The target is bS6, a protein of the small ribosomal subunit, from Bacillota. The site considered here is made mostly of β-strands, where hydrophobic side chains lie among many acidic and basic ones.

The target sequence is: MRKYETLFVLKPDLEKEAIEELVGKVKAVIEAAGEIEKVDEWGKRKLAYEIDKKYQEGFYVLVDFKAENSVLDALDHLYKINEQFIRSIVIKKEK

The binder, an antibody Fv, starts as: VH: EVQLVQSGAEVKKPGASVKVSCKASGYTDTNYSIHWVRQAPGQGLEWIGGIWLLVGLTFYRRKFQGRVTMTADTSTSTVYMELSSLRSEDTAVYYCARAEGLSGDYLDYWGQGTLVTVSS VL: DVQVTQSPSSLSASVGDRVTITCRSSQSISSPYSGNGISWYLHKPGKAPQLLIYETSKLESGVPDRFSGSGSGTDFTLTISSLQPEDFATYYCQQSYSGEFTFGQGTKVEIK

In silico complex, binder last:
Amino acid sequence: MRKYETLFVLKPDLEKEAIEELVGKVKAVIEAAGEIEKVDEWGKRKLAYEIDKKYQEGFYVLVDFKAENSVLDALDHLYKINEQFIRSIVIKKEK
Amino acid sequence: EVQLVQSGAEVKKPGASVKVSCKASGYTDTNYSIHWVRQAPGQGLEWIGGIWLLVGLTFYRRKFQGRVTMTADTSTSTVYMELSSLRSEDTAVYYCARAEGLSGDYLDYWGQGTLVTVSS
Amino acid sequence: DVQVTQSPSSLSASVGDRVTITCRSSQSISSPYSGNGISWYLHKPGKAPQLLIYETSKLESGVPDRFSGSGSGTDFTLTISSLQPEDFATYYCQQSYSGEFTFGQGTKVEIK
Repeated sequence: MRKYETLFVLKPDLEKEAIEELVGKVKAVIEAAGEIEKVDEWGKRKLAYEIDKKYQEGFYVLVDFKAENSVLDALDHLYKINEQFIRSIVIKKEK
Repeated sequence: EVQLVQSGAEVKKPGASVKVSCKASGYTDTNYSIHWVRQAPGQGLEWIGGIWLLVGLTFYRRKFQGRVTMTADTSTSTVYMELSSLRSEDTAVYYCARAEGLSGDYLDYWGQGTLVTVSS
Repeated sequence: DVQVTQSPSSLSASVGDRVTITCRSSQSISSPYSGNGISWYLHKPGKAPQLLIYETSKLESGVPDRFSGSGSGTDFTLTISSLQPEDFATYYCQQSYSGEFTFGQGTKVEIK
């Protein structure tokens, strides 16, 4: 398994329970063929760089994990089909 | 080995701005964040903010929001911190420091520090 | 925002002594998905801070094994098992949470 990070951004107006459900979906996708190393909620942020001209803030979550390559495709699918994820990135860690 | 080299000491008047540079060497990828930490005379370490280079995101401690801007020039591996509307309490040594990856939660490499003096 | 508080503010010890510094994080930040890792730094006048311990208990490369860290929840410690002359410095704990970094006030260790 290789080490990765994913940063995903949820719509800023979600209730706590909806946030927990969406984070839970990300964790379940990873745990199907990987291991979560850390979950770090940055929370609602107003950043210097706009995400899409539509959003100037969002709920930011960072997840460190180890996984097989199949998890990356599954994460990409989850992020694309669910409109509550307004931005996402997956980055391979070098060490 | 990774090194962070900062620009030299600055003397400024109240109300002016200062721009401190931090150049990384011995390291070619951008999967890290650069954070600025200051120490005023007789005080402890105070985090100012950070810039996540790979994704171009910045985040500033609320106390500095509106007065601080962090930028990067990836072609020269240099990060800049600009602090405006300077006051005497901004007199401090300013450090840049690195955290590895997006989720880095500790600062493993530090620059040598830059003394900024704000006086009449 | 999370605050971290160190104890003591200063101490004097002899070469060879066992030194313990404590760090307590506040309860002002709540997230069900974030851990509370603590890092420890050594800072000498005129020098840059130096990372000693990361992720509560992991020793940074090149740091002598007389340094150790422990703790969980809100209470964390740095231990120096046998103080050396080069260990006189100010020590800082630090927590990162939600992309923010917070330092303790510092503990000055003086050697006699």

All structures and binding outcomes below are computational estimates, and none has been measured. Numbering is sequential along each chain; binder residues are marked VH or VL, and unmarked residues belong to the target. Each candidate is compared with its parent sequence, the best design up to that point.

### Candidate 1

VL P32K replaces a CDR-L1 proline whose contacts are unknown, since the starting design cannot be placed reliably on the target. Predicted binding improves, and the mutation is kept. The complex now has a defined pose, but VL Lys32 makes no persistent contact. Removing proline may let the loop adopt a more suitable shape.

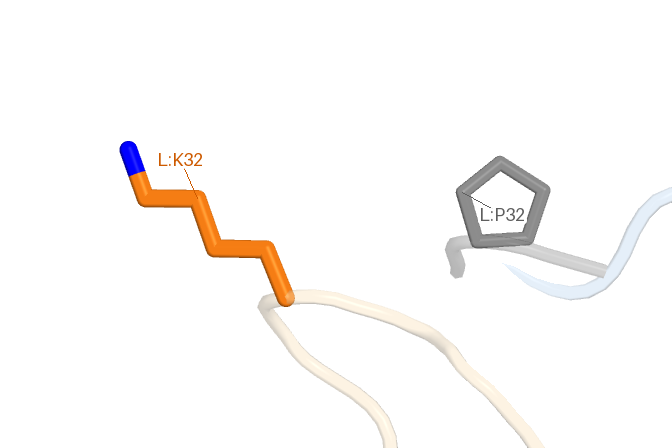
VL P32K is shown with the old binder overlaid on the new pose, old side chain gray and new orange; target residues, blue elsewhere, are too distant to draw. Each close-up shows one of several predicted models, with close polar atoms joined by dashes; the text follows the consensus of the predictions, so the two can differ.

### Candidate 2

VH S103D is combined with VL S34N/N36S. In CDR-H3, VH Ser103 hydrogen-bonds to Glu5 and Asp64 and rests against Leu62; in CDR-L1, VL Ser34 and VL Asn36 graze Glu37 and Lys38, respectively. Relative to the parent sequence, the set is predicted to disfavor complex formation and is dropped. No reliable pose remains. An aspartate beside two target carboxylates is a plausible cause, although it is not tested alone.

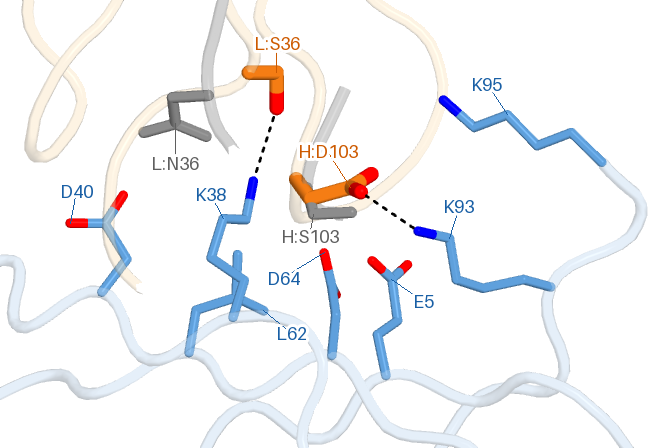
VH S103D and VL N36S are shown with target residues including Glu5, Lys38 and Asp64.

### Candidate 3

VH F59H/Y106K accompanies VL S31R. Of the old residues, only VH Phe59 in CDR-H2 holds a contact, against Arg45. Computed binding rises, giving a new parent sequence. VH His59 retains that contact, while the new basic residues in CDR-H3 and CDR-L1 find no stable partner. VL Tyr33 gains packing against Glu37, and VH Asp105 loses its salt bridge to Lys38. These changes do not clearly explain the gain.

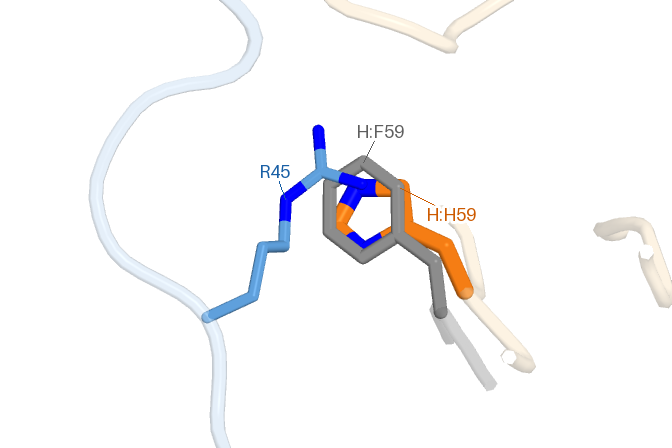
VH F59H is shown beside target Arg45.

### Candidate 4

VH L57E/E100D is paired with VL G99P. VH Leu57 in CDR-H2 lies against Trp42 and Tyr60, VH Glu100 sits near the like-charged Glu94, and VL Gly99 in CDR-L3 skims Asp40, Trp42 and Arg45. Predicted binding is reduced, and the parent sequence stays. The Fv docks differently, with VH Glu57 forming a salt bridge to Lys25 and a hydrogen bond to Asn82. Charging a hydrophobic contact and stiffening CDR-L3 may both undermine the earlier pose.

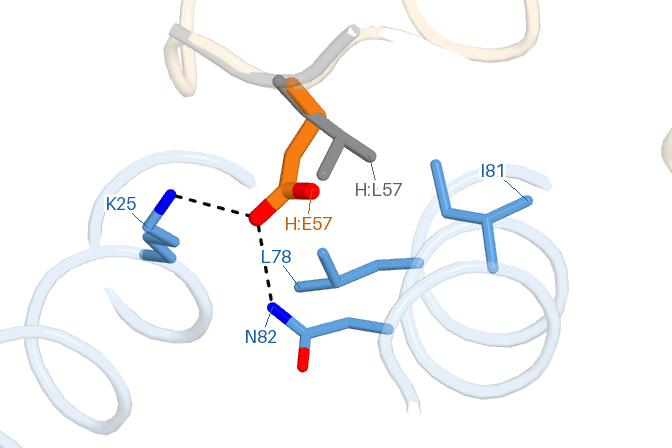
VH L57E is shown with target Lys25, Leu78, Ile81 and Asn82, the old binder overlaid on the new pose.

### Candidate 5

VH W52H in CDR-H2 joins VL S96R/S98G in CDR-L3. VH Trp52 leans on Trp42 and VL Ser96 brushes Lys38; VL Ser98 hydrogen-bonds to Asp40 and Arg45 through its backbone, and to the Glu41 backbone through its hydroxyl. The mutations are predicted to favor complex formation and are carried forward.

VL Gly98 keeps the backbone bonds, while VH His52 lightly touches Ile91 and VL Arg96 grazes Trp42. Lys38 gains a bond to the VH Ser103 backbone and regains its bridge to VH Asp105, although CDR-H2 loses packing against Leu7 and Ile91. The benefit may come from better seating of neighboring loops.

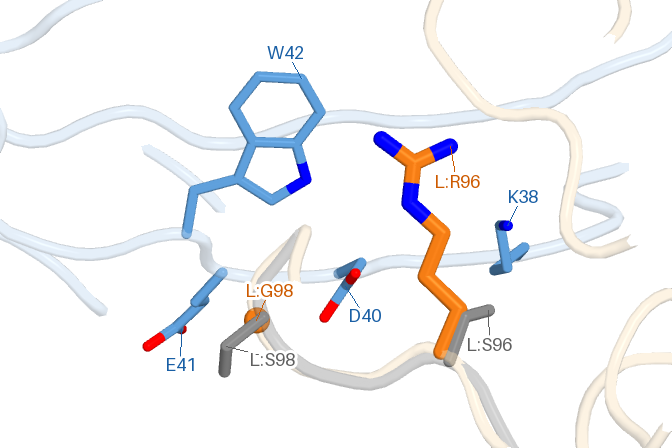
VL S96R/S98G is shown with target Lys38, Asp40, Glu41 and Trp42.

### Candidate 6

VH N31L/G101Y comes with VL Y33I. Both VH residues make only glancing contacts, including with Glu5, whereas VL Tyr33 in CDR-L1 lies along the strand from Ile36 to Val39. Computed binding falls sharply, and the set is discarded. VH Tyr101 adds packing against Glu5 and Lys93, but VL Ile33 covers only Glu37 and Lys38. Losing the broad aromatic ring may be costly, as may losing glycine's flexibility in CDR-H3.

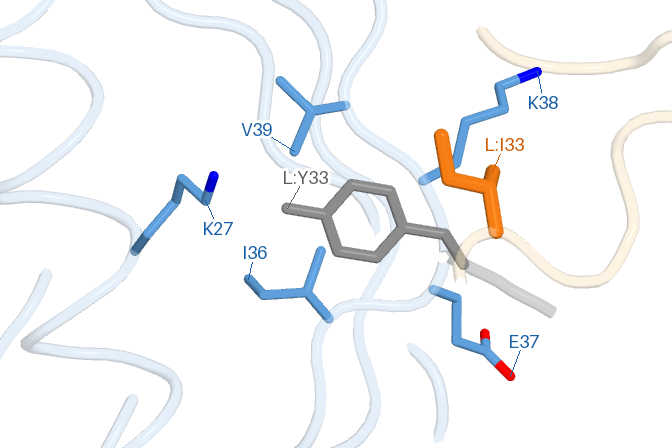
VL Y33I is shown with target Lys27 and Ile36 through Val39.

### Candidate 7

VH L102T alters a CDR-H3 leucine that nestles among Leu7, Leu62 and Ile91, its backbone bonded to Glu5. Predicted binding is greatly reduced, so leucine stays. Threonine adds a hydrogen bond to Glu5 but keeps only Leu7 of the hydrophobic partners; the pose shifts, and VH Ser103 loses its bonds to Glu5. The shorter, polar side chain probably covers this patch poorly, and new backbone bonds from VH do not compensate.

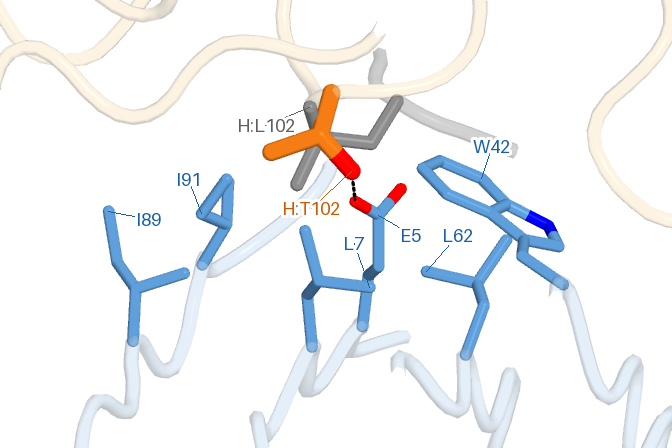
VH L102T is shown with target Glu5, Leu7, Trp42, Leu62, Ile89 and Ile91.

### Candidate 8

VL G98S restores serine where the glycine backbone bonds to Asp40 and Arg45. Relative to the parent sequence, it is expected to disfavor complex formation and is not kept. Serine reaches the Glu41 backbone again, but the Arg45 bond disappears. In this background, glycine seems better able to position the loop, which suggests that it contributes to the gain in candidate 5.

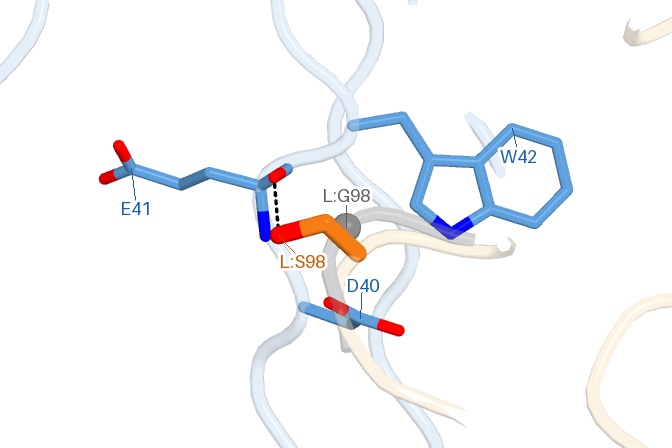
VL G98S is shown with target Asp40, Glu41 and Trp42.

### Candidate 9

VH H59F reverts a histidine that contacts Trp42 and Arg45 and hydrogen-bonds to the latter. Computed binding is essentially flat, and the parent sequence is retained. Phenylalanine only brushes Trp42, so the histidine's contacts appear to add little here, even though it arrived in a favorable combination.

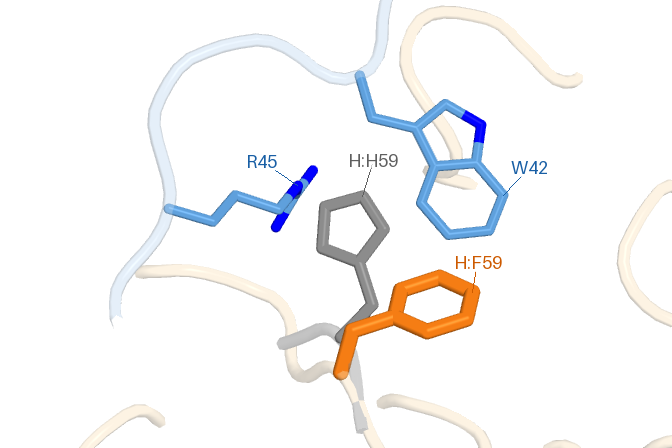
VH H59F is shown with target Trp42 and Arg45.

### Candidate 10

VH H59D/S103D is combined with VL G99R. VH His59 contacts Trp42 and Arg45, VH Ser103 bonds to Glu5, Lys38 and Asp64, and the VL Gly99 backbone bonds to Asp40. Predicted binding is reduced, and the set is dropped.

In a shifted pose, VH Asp59 and VH Asp103 form salt bridges to Arg45 and Lys38, respectively, and VL Arg99 meets Trp42. However, VH Asp103 also approaches Asp40 and Asp64, VH Asp105 loses its bridge, and VL Gly98 loses its Asp40 bond. Repulsion and displaced contacts probably outweigh the new charge pairs.

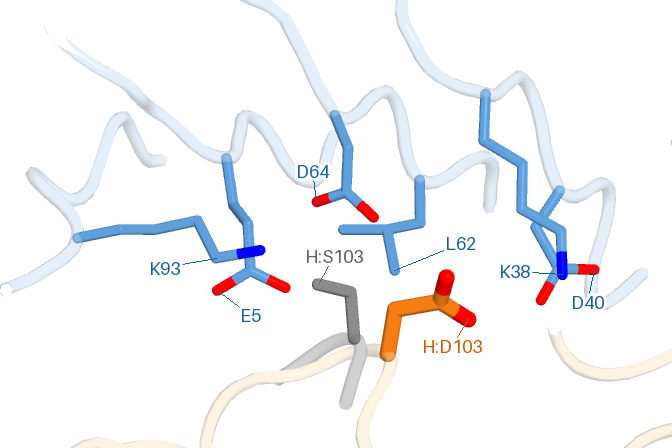
VH S103D is shown with target residues including Glu5, Lys38, Asp40 and Asp64.

### Candidate 11

VH H59F/A99L accompanies VL G98S. VH His59 rests on Trp42 and Arg45, VL Gly98 bonds to Asp40 and Arg45, and VH Ala99 in CDR-H3 has no lasting contact. The combination is predicted to disfavor complex formation and is set aside. VH Leu99 finds no partner, VL Ser98 meets Trp42 but loses the Asp40 bond, and VH Ser103 loses Lys38 and Leu62. The serine could account for the decline, given candidate 8, though an indirect effect of the leucine remains possible.

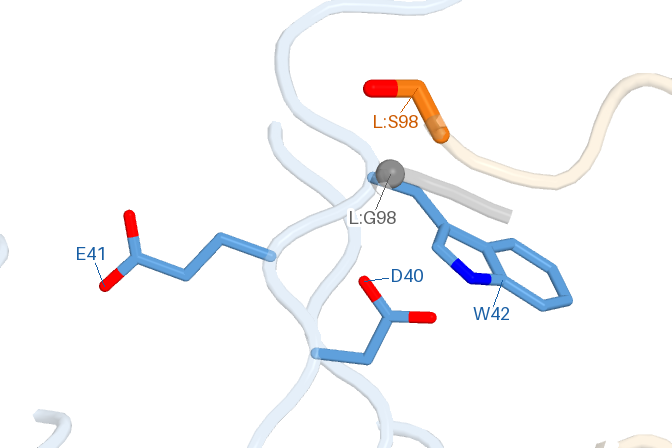
VL G98S is shown near target Asp40, Glu41 and Trp42.

### Candidate 12

VH H59F is now paired with VL S34N/G99L. Besides the histidine's contacts with Trp42 and Arg45, VL Ser34 grazes Glu37 and the VL Gly99 backbone bonds to Asp40. Computed binding goes down, leaving the parent sequence in place. VL Leu99 lies against Trp42 and Arg45 while VH Phe59 disengages; neither it nor VL Gly98 is enough to preserve the old arrangement, as the CDR-L3 backbone bonds to Asp40 disappear. Added bulk may push that loop out of position.

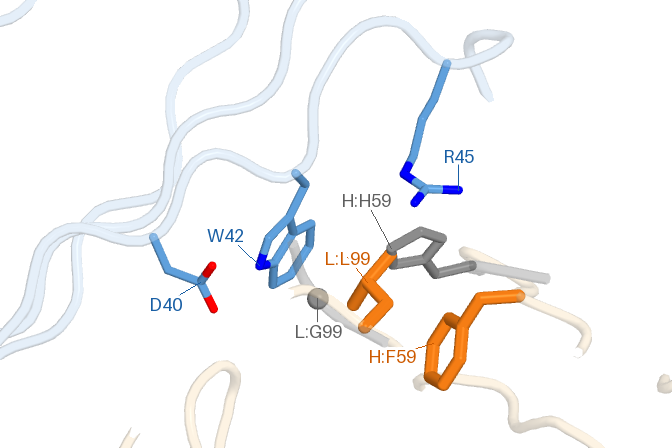
VL G99L and VH H59F are shown with target Asp40, Trp42 and Arg45.

### Candidate 13

VH D105R joins VL S34Y/G98R. VH Asp105 in CDR-H3 pairs with Lys38, VL Ser34 skims Glu37, and VL Gly98 bonds to Asp40 and Arg45. Predicted binding is greatly reduced, and the set is discarded. VL Tyr34 gains contact with Asp40, but VH Arg105 places a positive charge beside Lys38, and CDR-L3 loses its backbone bonds to Asp40. Charge reversal and loss of the glycine probably both contribute.

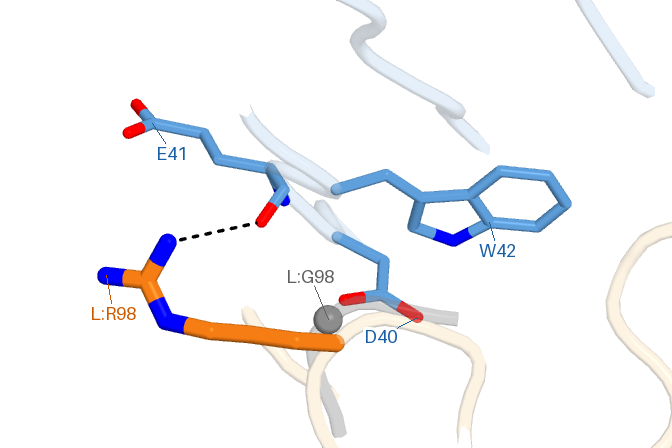
VL G98R is shown with target Asp40, Glu41 and Trp42.

### Candidate 14

VL N36K replaces a CDR-L1 asparagine in marginal contact with Glu37 and Lys38. It is predicted to leave complex formation about the same and is not adopted. The lysine approaches the like-charged Lys3, while VL Tyr33 gains a main-chain hydrogen bond with Val39. These effects may cancel, or both may be small.

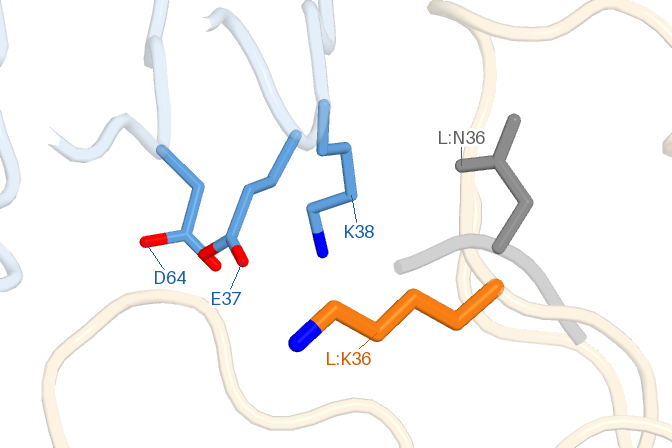
VL N36K is shown with target Glu37, Lys38 and Asp64.

### Candidate 15

VH T58S removes a methyl group from a CDR-H2 residue with no persistent target contact. Computed binding goes up, and this becomes the parent sequence. Serine makes no stable contact either, but nearby VH Val55 now packs against Ile91. The effect is probably indirect, perhaps a small adjustment of the loop once the β-branch is gone.

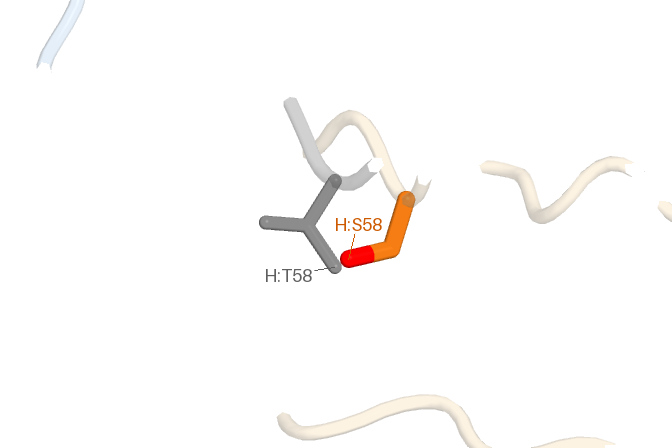
VH T58S is shown with no target residue near enough to draw.

### Candidate 16

VH E100L comes with VL G35R/G98S. VH Glu100 touches Glu94 despite their like charges, VL Gly35 in CDR-L1 shares a main-chain bond with Glu37, and VL Gly98 bonds to Asp40 and Arg45. Predicted binding is reduced, and the set is dropped. VL Arg35 keeps its bond, but VH Leu100 disengages, VH Asn31 and VH Val55 lose their respective contacts with Lys92 and Ile91, and VL Ser98 lacks the Arg45 bond. The serine is again a likely contributor.

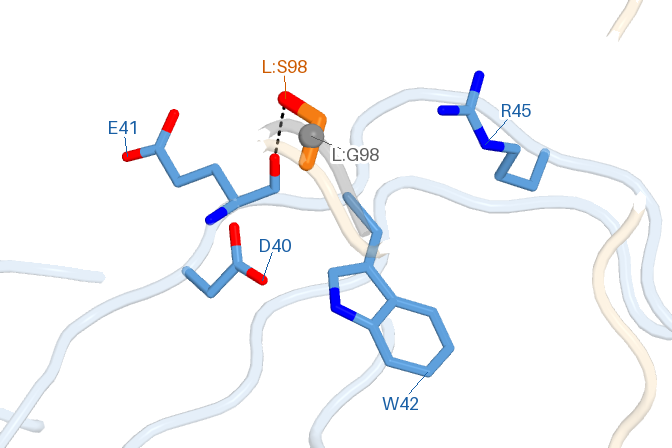
VL G98S is shown with target Asp40, Glu41, Trp42 and Arg45.

### Candidate 17

VL G99P, alone this time, replaces a glycine lightly touching Asp40, Trp42 and Arg45. It is predicted to disfavor complex formation, so glycine stays. Proline packs more fully against Trp42 and Arg45, but backbone bonds from VL Gly98 to Arg45 and from VL Gly35 to Glu37 are lost. As with arginine and leucine here, extra packing seems to come at the expense of backbone fit.

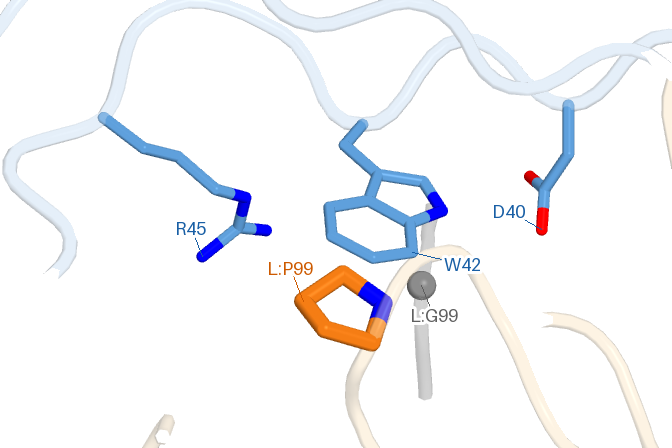
VL G99P is shown with target Asp40, Trp42 and Arg45.

### The resulting design

The best design overall is candidate 15, which carries VH W52H/T58S/F59H/Y106K and VL S31R/P32K/S96R/S98G. It is predicted to bind far better than the start, with a confidently modelled interface.

Its sequence is: VH: EVQLVQSGAEVKKPGASVKVSCKASGYTDTNYSIHWVRQAPGQGLEWIGGIHLLVGLSHYRRKFQGRVTMTADTSTSTVYMELSSLRSEDTAVYYCARAEGLSGDKLDYWGQGTLVTVSS VL: DVQVTQSPSSLSASVGDRVTITCRSSQSISRKYSGNGISWYLHKPGKAPQLLIYETSKLESGVPDRFSGSGSGTDFTLTISSLQPEDFATYYCQQRYGGEFTFGQGTKVEIK

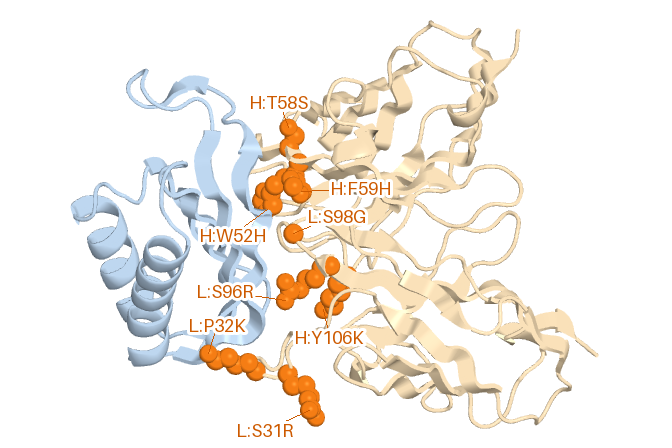
The whole final complex is shown with the target pale blue, the binder pale orange and side chains that differ from the start as orange spheres.

The predictions favor a binder that covers the hydrophobic part of the strands. The clearest requirement is a nonpolar side chain such as VH Leu102, which meets Leu7, Trp42, Leu62 and Ile91. Around it, VH His52 and VH Val55 cover Ile91, and VH Leu57 covers Trp42. Along the strand from Ile36 to Asp40, the favored design uses an aromatic ring at VL Tyr33, a main-chain bond from VL Gly35, an acid at VH Asp105 for Lys38 and a base at VL Arg96 for Asp40, although none of these is tested singly.

The predictions also favor glycine at VL positions 98 and 99, apparently to preserve backbone bonding to Asp40 and Arg45, and serine over threonine at VH position 58. VH position 59 accepts histidine or phenylalanine, and VL position 36 asparagine or lysine. They disfavor a short polar replacement for VH Leu102 and added side chains on the CDR-L3 glycines. On the weaker evidence of combined mutations, they also disfavor an acid at VH position 57 or 103 and a base at VH position 105.